The binder covers a surface made mostly of β-strands, where a patch of aromatic and aliphatic side chains is bordered by arginines, nearby loops and a helical tryptophan. This surface belongs to the nickel-type superoxide dismutase maturation protease from Candidatus Terrybacteria, and the binder is a nanobody (VHH). All structures and binding outcomes here come from computation, and none has been measured.

Target sequence, possibly one domain of the protein: MLRRFRVEGHSMEPCFRWGDRVLVERWSFTKRWPREGEVVAVRHPFRRERVLIKRVACVWEDGQCFVIGENPSDSHDSRHFGAVQREDVIGRVWFRY

Starting nanobody: EVQLLESGGGLVQPGGSLRLSCAASGRTFSTYSMGWFRQAPGKGREFVATILSSNGRTYYGDSVKGRFTISRDNSKNTAYLQMNSLRAEDTAVYYCAAIDSSRSYGSSGVSPAYWGQGTQVTVSS

Here is the predicted structure of the unmutated complex.
Amino acid sequence: MLRRFRVEGHSMEPCFRWGDRVLVERWSFTKRWPREGEVVAVRHPFRRERVLIKRVACVWEDGQCFVIGENPSDSHDSRHFGAVQREDVIGRVWFRY
Amino acid sequence: EVQLLESGGGLVQPGGSLRLSCAASGRTFSTYSMGWFRQAPGKGREFVATILSSNGRTYYGDSVKGRFTISRDNSKNTAYLQMNSLRAEDTAVYYCAAIDSSRSYGSSGVSPAYWGQGTQVTVSS
């Protein structure tokens, strides 16, 4: 499955800016877990309607992902809400268009 | 690394058809997923269609699903977009993209993408 998202906020600057459009692909994560350094779309663990774009900083043995924004001074991420569950990882950001 | 050249654009009446081609030069065409995007004046770039290198699966934007078909011919290093039942809102510059899905390296954490220069499609009575 392939999903479209528009970036809102400044947490991924300078790599992604407000208004950037991205394609998010899910097929990579049917065969493997996310890897450190990949950019992913995740569902906010508490605000389930919220989708966040973050970079994977760590992957635990059970597949949970610790995700961090590229702009740490302006990012609400796993430092605040903890690692995200595998089922809350929507997919890998394929590329910006 | 890869150079892309779109062709097949032009002026067409509503309800008509066009076929766009995207010729790739350089190495490794078969390893790239191919895509079509479009941009109307004053608007952001819109996803139209993609075809995966790995298994040939296709995906379409909601506004073109059922009317457009993406395909590829690896022996000719070419991707195609067959556009049927064209409407005025399909008027745009259409861009071909090649995406190296074998890579998710670098500081960006995403796959590298290479773009053509675009071909104009105008749907007008």

Numbering is sequential along each chain and follows no antibody scheme. In the starting complex, binder Ser33, Leu52, Ile99, Ser101 and Ser111 gather around target Trp94, while binder Phe37, Ile99, Val110, Ala113 and Trp115 meet target Phe95. The framework also covers target Leu2, Leu23 and Tyr97, and its Asp62 forms a salt bridge with target Arg4. Every change is made in the binder. Each mutant is built on and compared with the reference, the best design so far, which at first is the starting nanobody.

Leu52Pro probably leaves the binder holding the target less tightly, according to the prediction. Leu52 in CDR2 rests against target Trp27 and Trp94, whereas proline reaches only Trp27. Binder Ser54 gains a hydrogen bond to target Trp27, but Ser107 loses its backbone hydrogen bond to target Arg55, and Ser111 its packing against target Trp94. The compact proline ring seems unable to span both tryptophans, and the change is not kept.

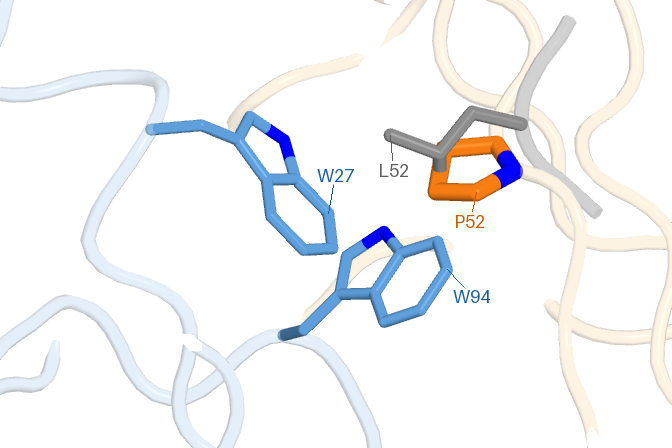
Leu52Pro beside target Trp27 and Trp94, with the old side chain in gray, the new one in orange and target residues in blue. Throughout, dashed lines are the polar contacts of just the one model drawn; the discussion ignores those that don't recur across predictions.

In this binder, Ile99Pro/Ser111Met is predicted to reduce binding sharply. In the reference CDR3, Ile99 lies against target Trp94 and Phe95, while Ser111 hydrogen-bonds to target Arg92 and pairs backbone to backbone with target Trp94. The mutant cannot be placed reliably on the target. Proline restricts the backbone, and methionine replaces a small hydroxyl group with a long nonpolar chain, so either could upset this central region.

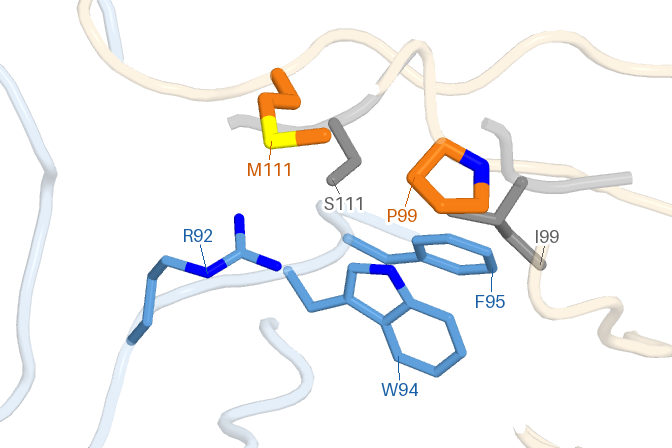
Ile99Pro/Ser111Met with target Arg92, Trp94 and Phe95.

The short version for Ser104Ala/Gly106Gln/Ser111Thr is that much worse binding is expected. Ser104 only grazes target Glu38 and Arg92, and Gly106 has no lasting contact, leaving Ser111 as the one closely engaged residue of the three. No dependable complex emerges for the mutant. Threonine retains a hydroxyl, but its extra methyl group may crowd target Arg92 and Trp94. The loss of a flexible glycine could also contribute.

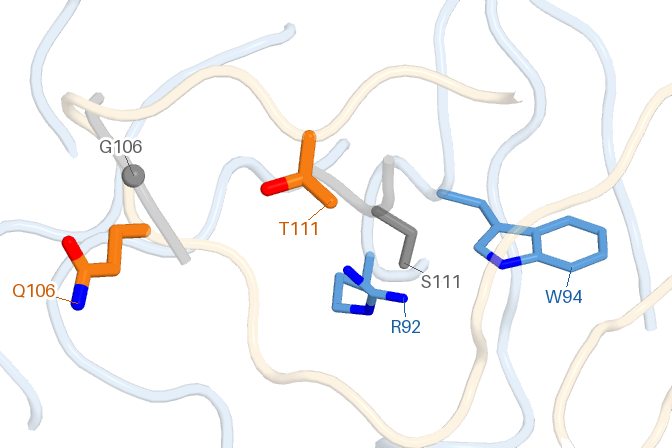
Ser111Thr and Gly106Gln, overlaid on the reference pose, with target Arg92 and Trp94.

Judged against the reference, the modelled hold of Thr50Met/Ser101Tyr on the target is far looser. Thr50 in CDR2 lightly brushes target Leu2 and Trp94, and Ser101 in CDR3 hydrogen-bonds to that same tryptophan. Both replacements are much larger, which suggests too little room around its ring, although the mutant's position is too uncertain to show a clash.

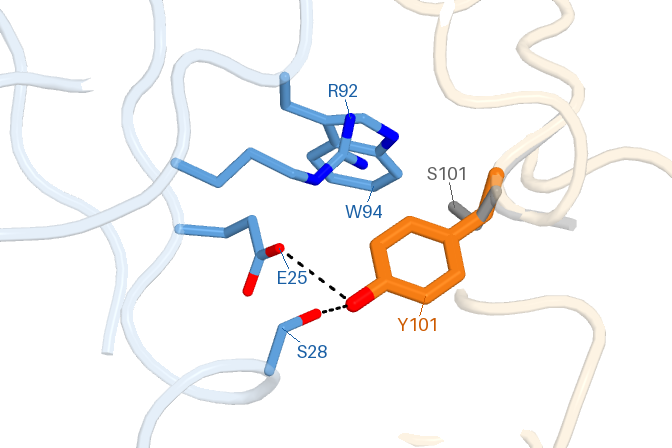
Ser101Tyr with target Glu25, Ser28, Arg92 and Trp94.

For Leu52Ile/Ile99Leu/Gly109Leu, the computed verdict is strongly detrimental. The first two changes preserve hydrophobicity but move the branch points of side chains that contact target Trp94. Gly109 skims several target residues, including Gly37, Val39 and Arg55, and a leucine may not fit so close to them. With no trustworthy structure of the mutant complex, and three changes at once, the cause remains open.

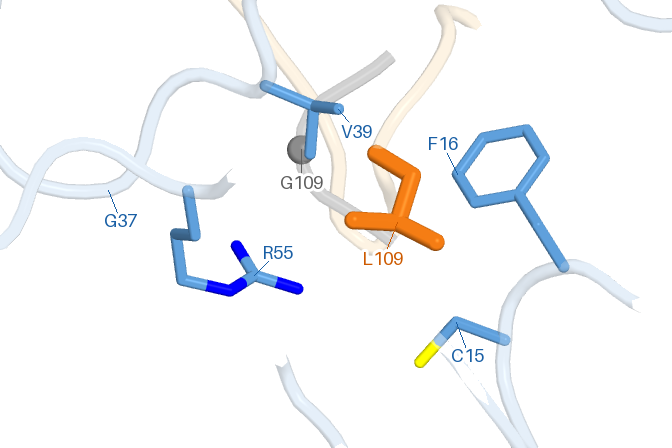
Gly109Leu with target Cys15, Phe16, Gly37, Val39 and Arg55.

Ser101Asn/Ser107Val/Gly109Ala is expected to leave the binder attached much less tightly. In the reference, Ser101 hydrogen-bonds to target Trp94, and Ser107 has a backbone hydrogen bond with target Arg55. The mutant settles into no clear binding arrangement. A backbone bond can in principle survive substitution, but a branched valine or a methyl group at position 109 may reshape the loop, and asparagine may miss the serine's partner.

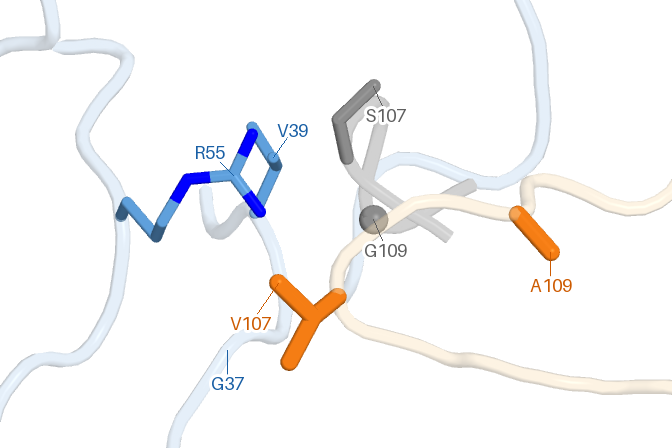
Gly109Ala and Ser107Val, superimposed on the reference pose, with target Gly37, Val39 and Arg55.

In this binder, Thr50Ser/Gly106Leu/Ser107Lys greatly reduces predicted binding. Of the original residues, only Ser107 has a firm contact, its backbone bond with target Arg55, and the new contacts cannot be assigned. Lysine brings positive charge toward an arginine-bearing surface, while leucine removes the backbone freedom of glycine. Either is a plausible cost.

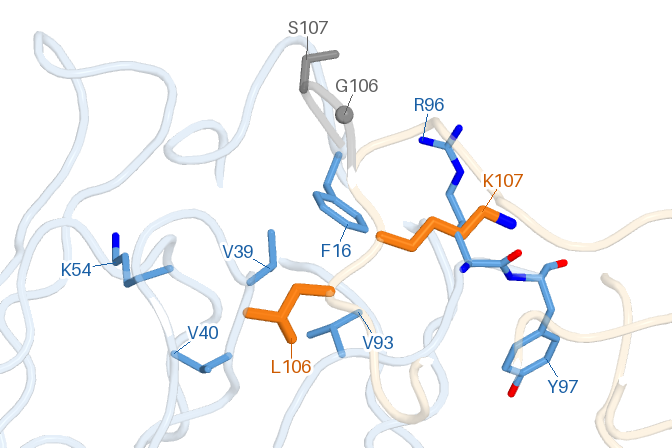
Gly106Leu and Ser107Lys, laid onto the reference pose, with target residues including Phe16, Val39, Lys54 and Arg96.

In short, Thr50Ser/Ser107Phe/Ala113Ser is predicted to bind much worse. Ala113 normally sits against target Phe95, where a polar serine is probably a poorer partner. Phenylalanine adds considerable bulk at the position bonded to target Arg55, and no convincing placement is found for the mutant. All three mutants that replace Ser107 fare badly, but each has other changes, and two share Thr50Ser. The starting nanobody remains the reference.

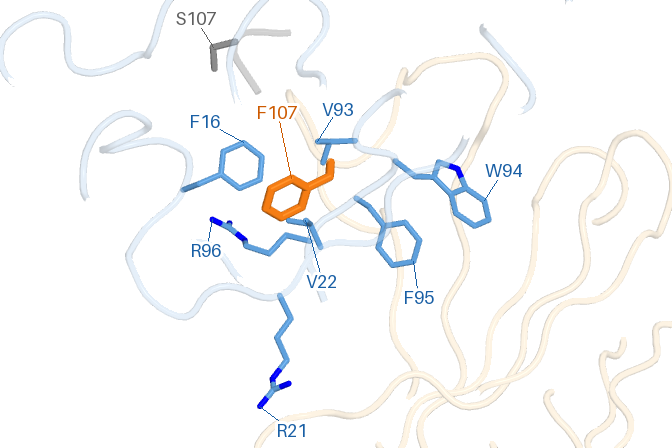
Ser107Phe, overlaid on the reference pose, with target residues including Phe16, Arg21, Val93 and Phe95.

Against the reference, Tyr59Trp/Tyr105Phe/Ala113Val has a firmer predicted hold. Trp59 in CDR2 keeps the tyrosine's contacts with target Leu2 and Trp27 but gives up target Met1. Tyr105 has no stable partner, whereas Phe105 lies against target Arg35, Gly37 and Glu38. Val113 stays on target Phe95 with a larger nonpolar side chain, and framework Arg45 gains a backbone hydrogen bond to target Arg21. Fuller packing may explain the gain, though no single change can be credited. All three pass into the new reference.

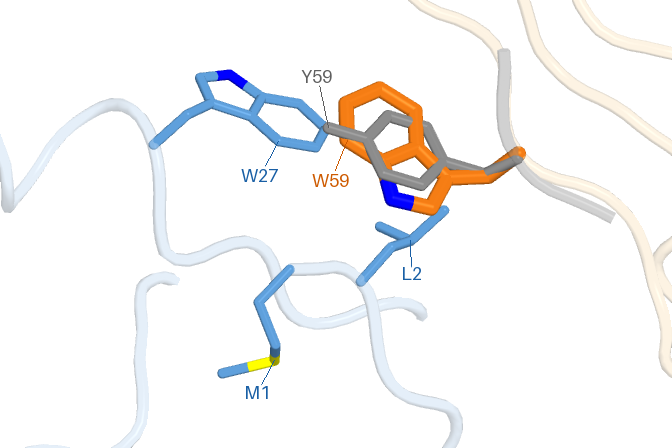
Tyr59Trp with target Met1, Leu2 and Trp27.

The prediction for Ile99Val/Phe105Trp/Val110Thr is a strongly detrimental effect. In the reference, Ile99 contacts target Trp94 and Phe95, Phe105 lies along target Arg35, Gly37 and Glu38, and Val110 nestles among target Val39, Val93 and Phe95. The mutant's binding geometry is unresolved. Shortening one aliphatic side chain and making another polar could weaken the hydrophobic center, and tryptophan may be too large at position 105.

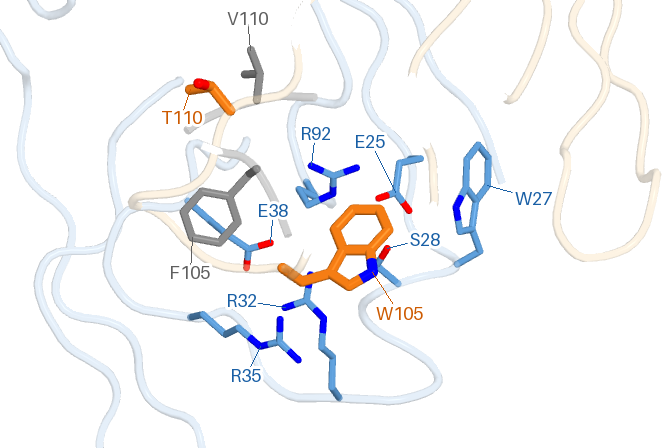
Phe105Trp and Val110Thr, superimposed on the reference pose, with target residues including Trp27, Arg35, Glu38 and Arg92.

Leu52Gly leaves the binder gripping the target far less tightly in the prediction. It removes the side chain that bridges target Trp27 and Trp94, and no reliable complex is obtained. Because this change and Leu52Pro are each tested alone, they support a role for leucine itself. Proline's remaining contact with target Trp27 may explain its milder penalty.

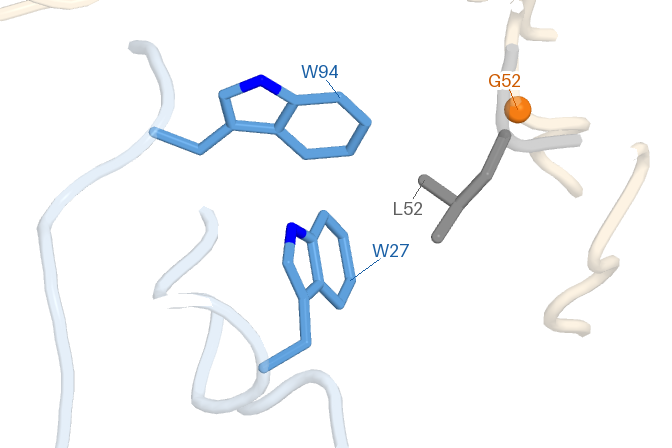
Leu52Gly with target Trp27 and Trp94.

In this binder, Ser104Pro/Pro112Leu boosts predicted binding. Ser104 makes only glancing contact with target Arg35 and Arg92, whereas Pro104 forms a backbone hydrogen bond to that Arg92. Proline may hold CDR3 in a shape that presents its carbonyl to the arginine. Position 112 has no persistent target contact before or after, so the contacts cannot explain any share it has in the gain. Both changes are carried forward.

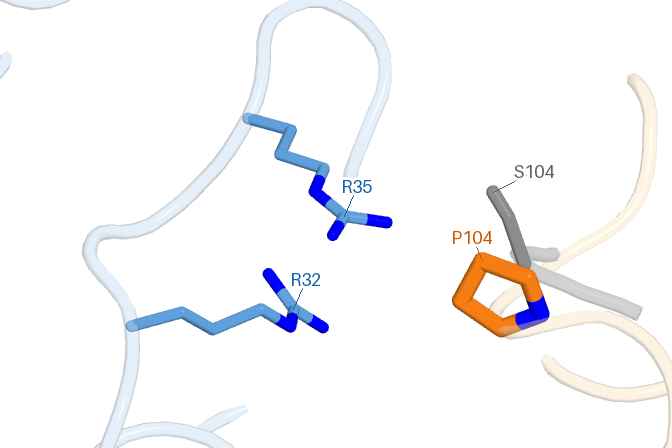
Ser104Pro with target Arg32 and Arg35.

The short version for Val110Ala is that worse binding is expected. Valine fits against target Val39, Val93 and Phe95, while alanine only brushes target Phe16 and the strand from Arg92 to Phe95. Removing two methyl groups probably leaves this hydrophobic site underfilled, and the reference keeps Val110.

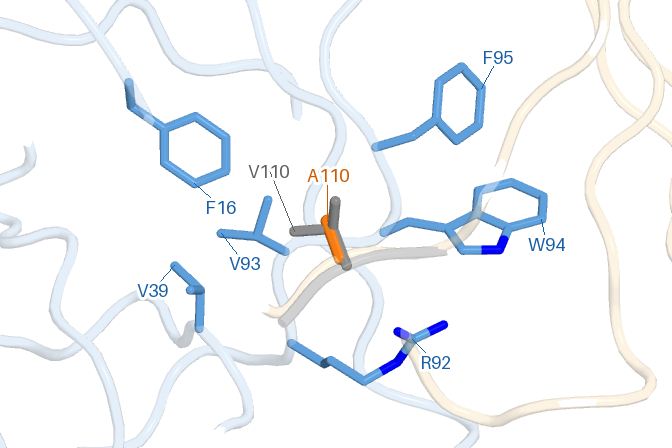
Val110Ala with target Phe16, Val39 and Arg92 through Phe95.

Judged against the reference, the computed hold of Phe105Trp/Gly109Ala/Val113Ile is much looser. In this reference, Gly109 shares a backbone-to-backbone hydrogen bond with target Val39, Phe105 covers target Arg35, Gly37 and Glu38, and Val113 meets target Phe95. Each change enlarges a residue already in contact, so crowding is a reasonable inference, but the mutant yields no credible arrangement in which to check it.

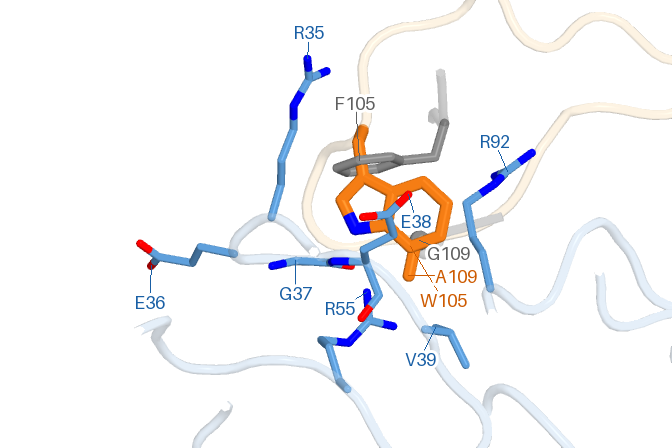
Phe105Trp and Gly109Ala, laid onto the reference pose, with target Arg35 through Val39, Arg55 and Arg92.

For Ser33His, the modelled verdict is beneficial. Both serine and histidine at this CDR1 position lie against target Trp94, so the gain involves no new partner. The imidazole ring may simply offer the tryptophan a broader surface. The improvement belongs to this single change, and His33 joins the reference.

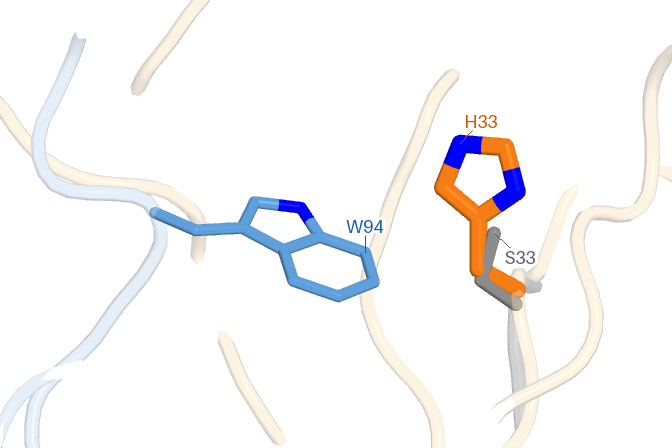
Ser33His with target Trp94.

Ser108Ala/Gly109Asp/Ser111Gly is predicted to leave the binder bound far less tightly. In the reference, Ser108 has a backbone hydrogen bond to target Arg55, Gly109 pairs with the backbone of target Val39, and Ser111 bonds to target Arg92 and Trp94. The mutant cannot be positioned with any certainty. Aspartate adds bulk and negative charge near target Glu38, while glycine removes the hydroxyl at position 111 and may loosen the loop. None of these changes is kept.

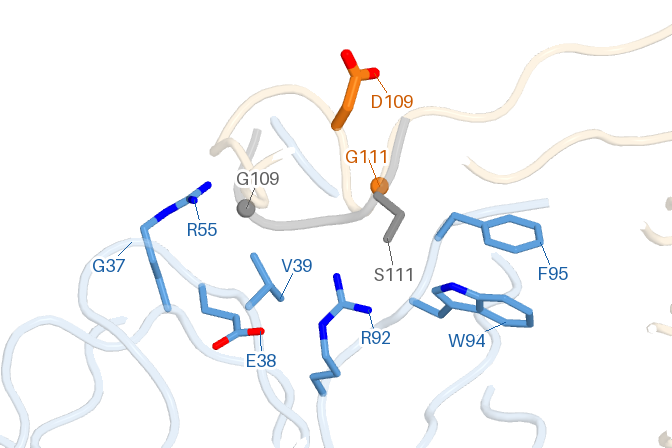
Gly109Asp and Ser111Gly, overlaid on the reference pose, with target residues including Glu38, Val39, Arg55, Arg92 and Trp94.

The best design overall carries Ser33His/Tyr59Trp/Ser104Pro/Tyr105Phe/Pro112Leu/Ala113Val. It is predicted to bind far better than the starting nanobody, and its interface is modelled with confidence.

Final sequence: EVQLLESGGGLVQPGGSLRLSCAASGRTFSTYHMGWFRQAPGKGREFVATILSSNGRTWYGDSVKGRFTISRDNSKNTAYLQMNSLRAEDTAVYYCAAIDSSRPFGSSGVSLVYWGQGTQVTVSS

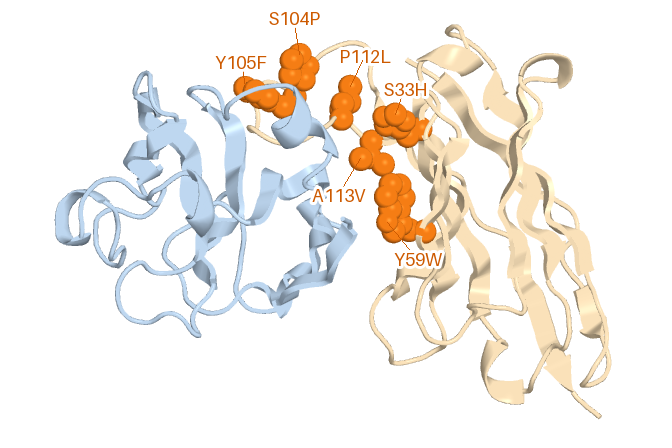
The whole final complex, with the target in pale blue, the binder in pale orange and side chains that differ from the start as orange spheres.

The predictions favor a binder that surrounds target Trp27, Trp94, Phe95 and Tyr97 with well-fitted, largely nonpolar side chains. The clearest evidence, from single changes, supports histidine at binder position 33, a bridging leucine at 52 and a valine filling the site at 110. Trp59, Phe105 and Val113 are favored as one group, and Pro104 and Leu112 as another. Ile99 stays at the center, and framework Phe37, Arg45, Phe47, Asp62 and Trp115 provide contacts that no mutant tests directly.

Along target Val39, Arg55, Arg92 and Trp94, the predictions favor a CDR3 that hydrogen-bonds at close range through small residues, namely Ser108, Gly109 and Ser111. They disfavor trimming Leu52 or Val110. On the less direct evidence of combined changes, they also disfavor replacing Ile99 or Ser111, enlarging Ser101, Phe105 or the glycine and serine stretch from 106 to 109, and placing polar side chains against target Phe95.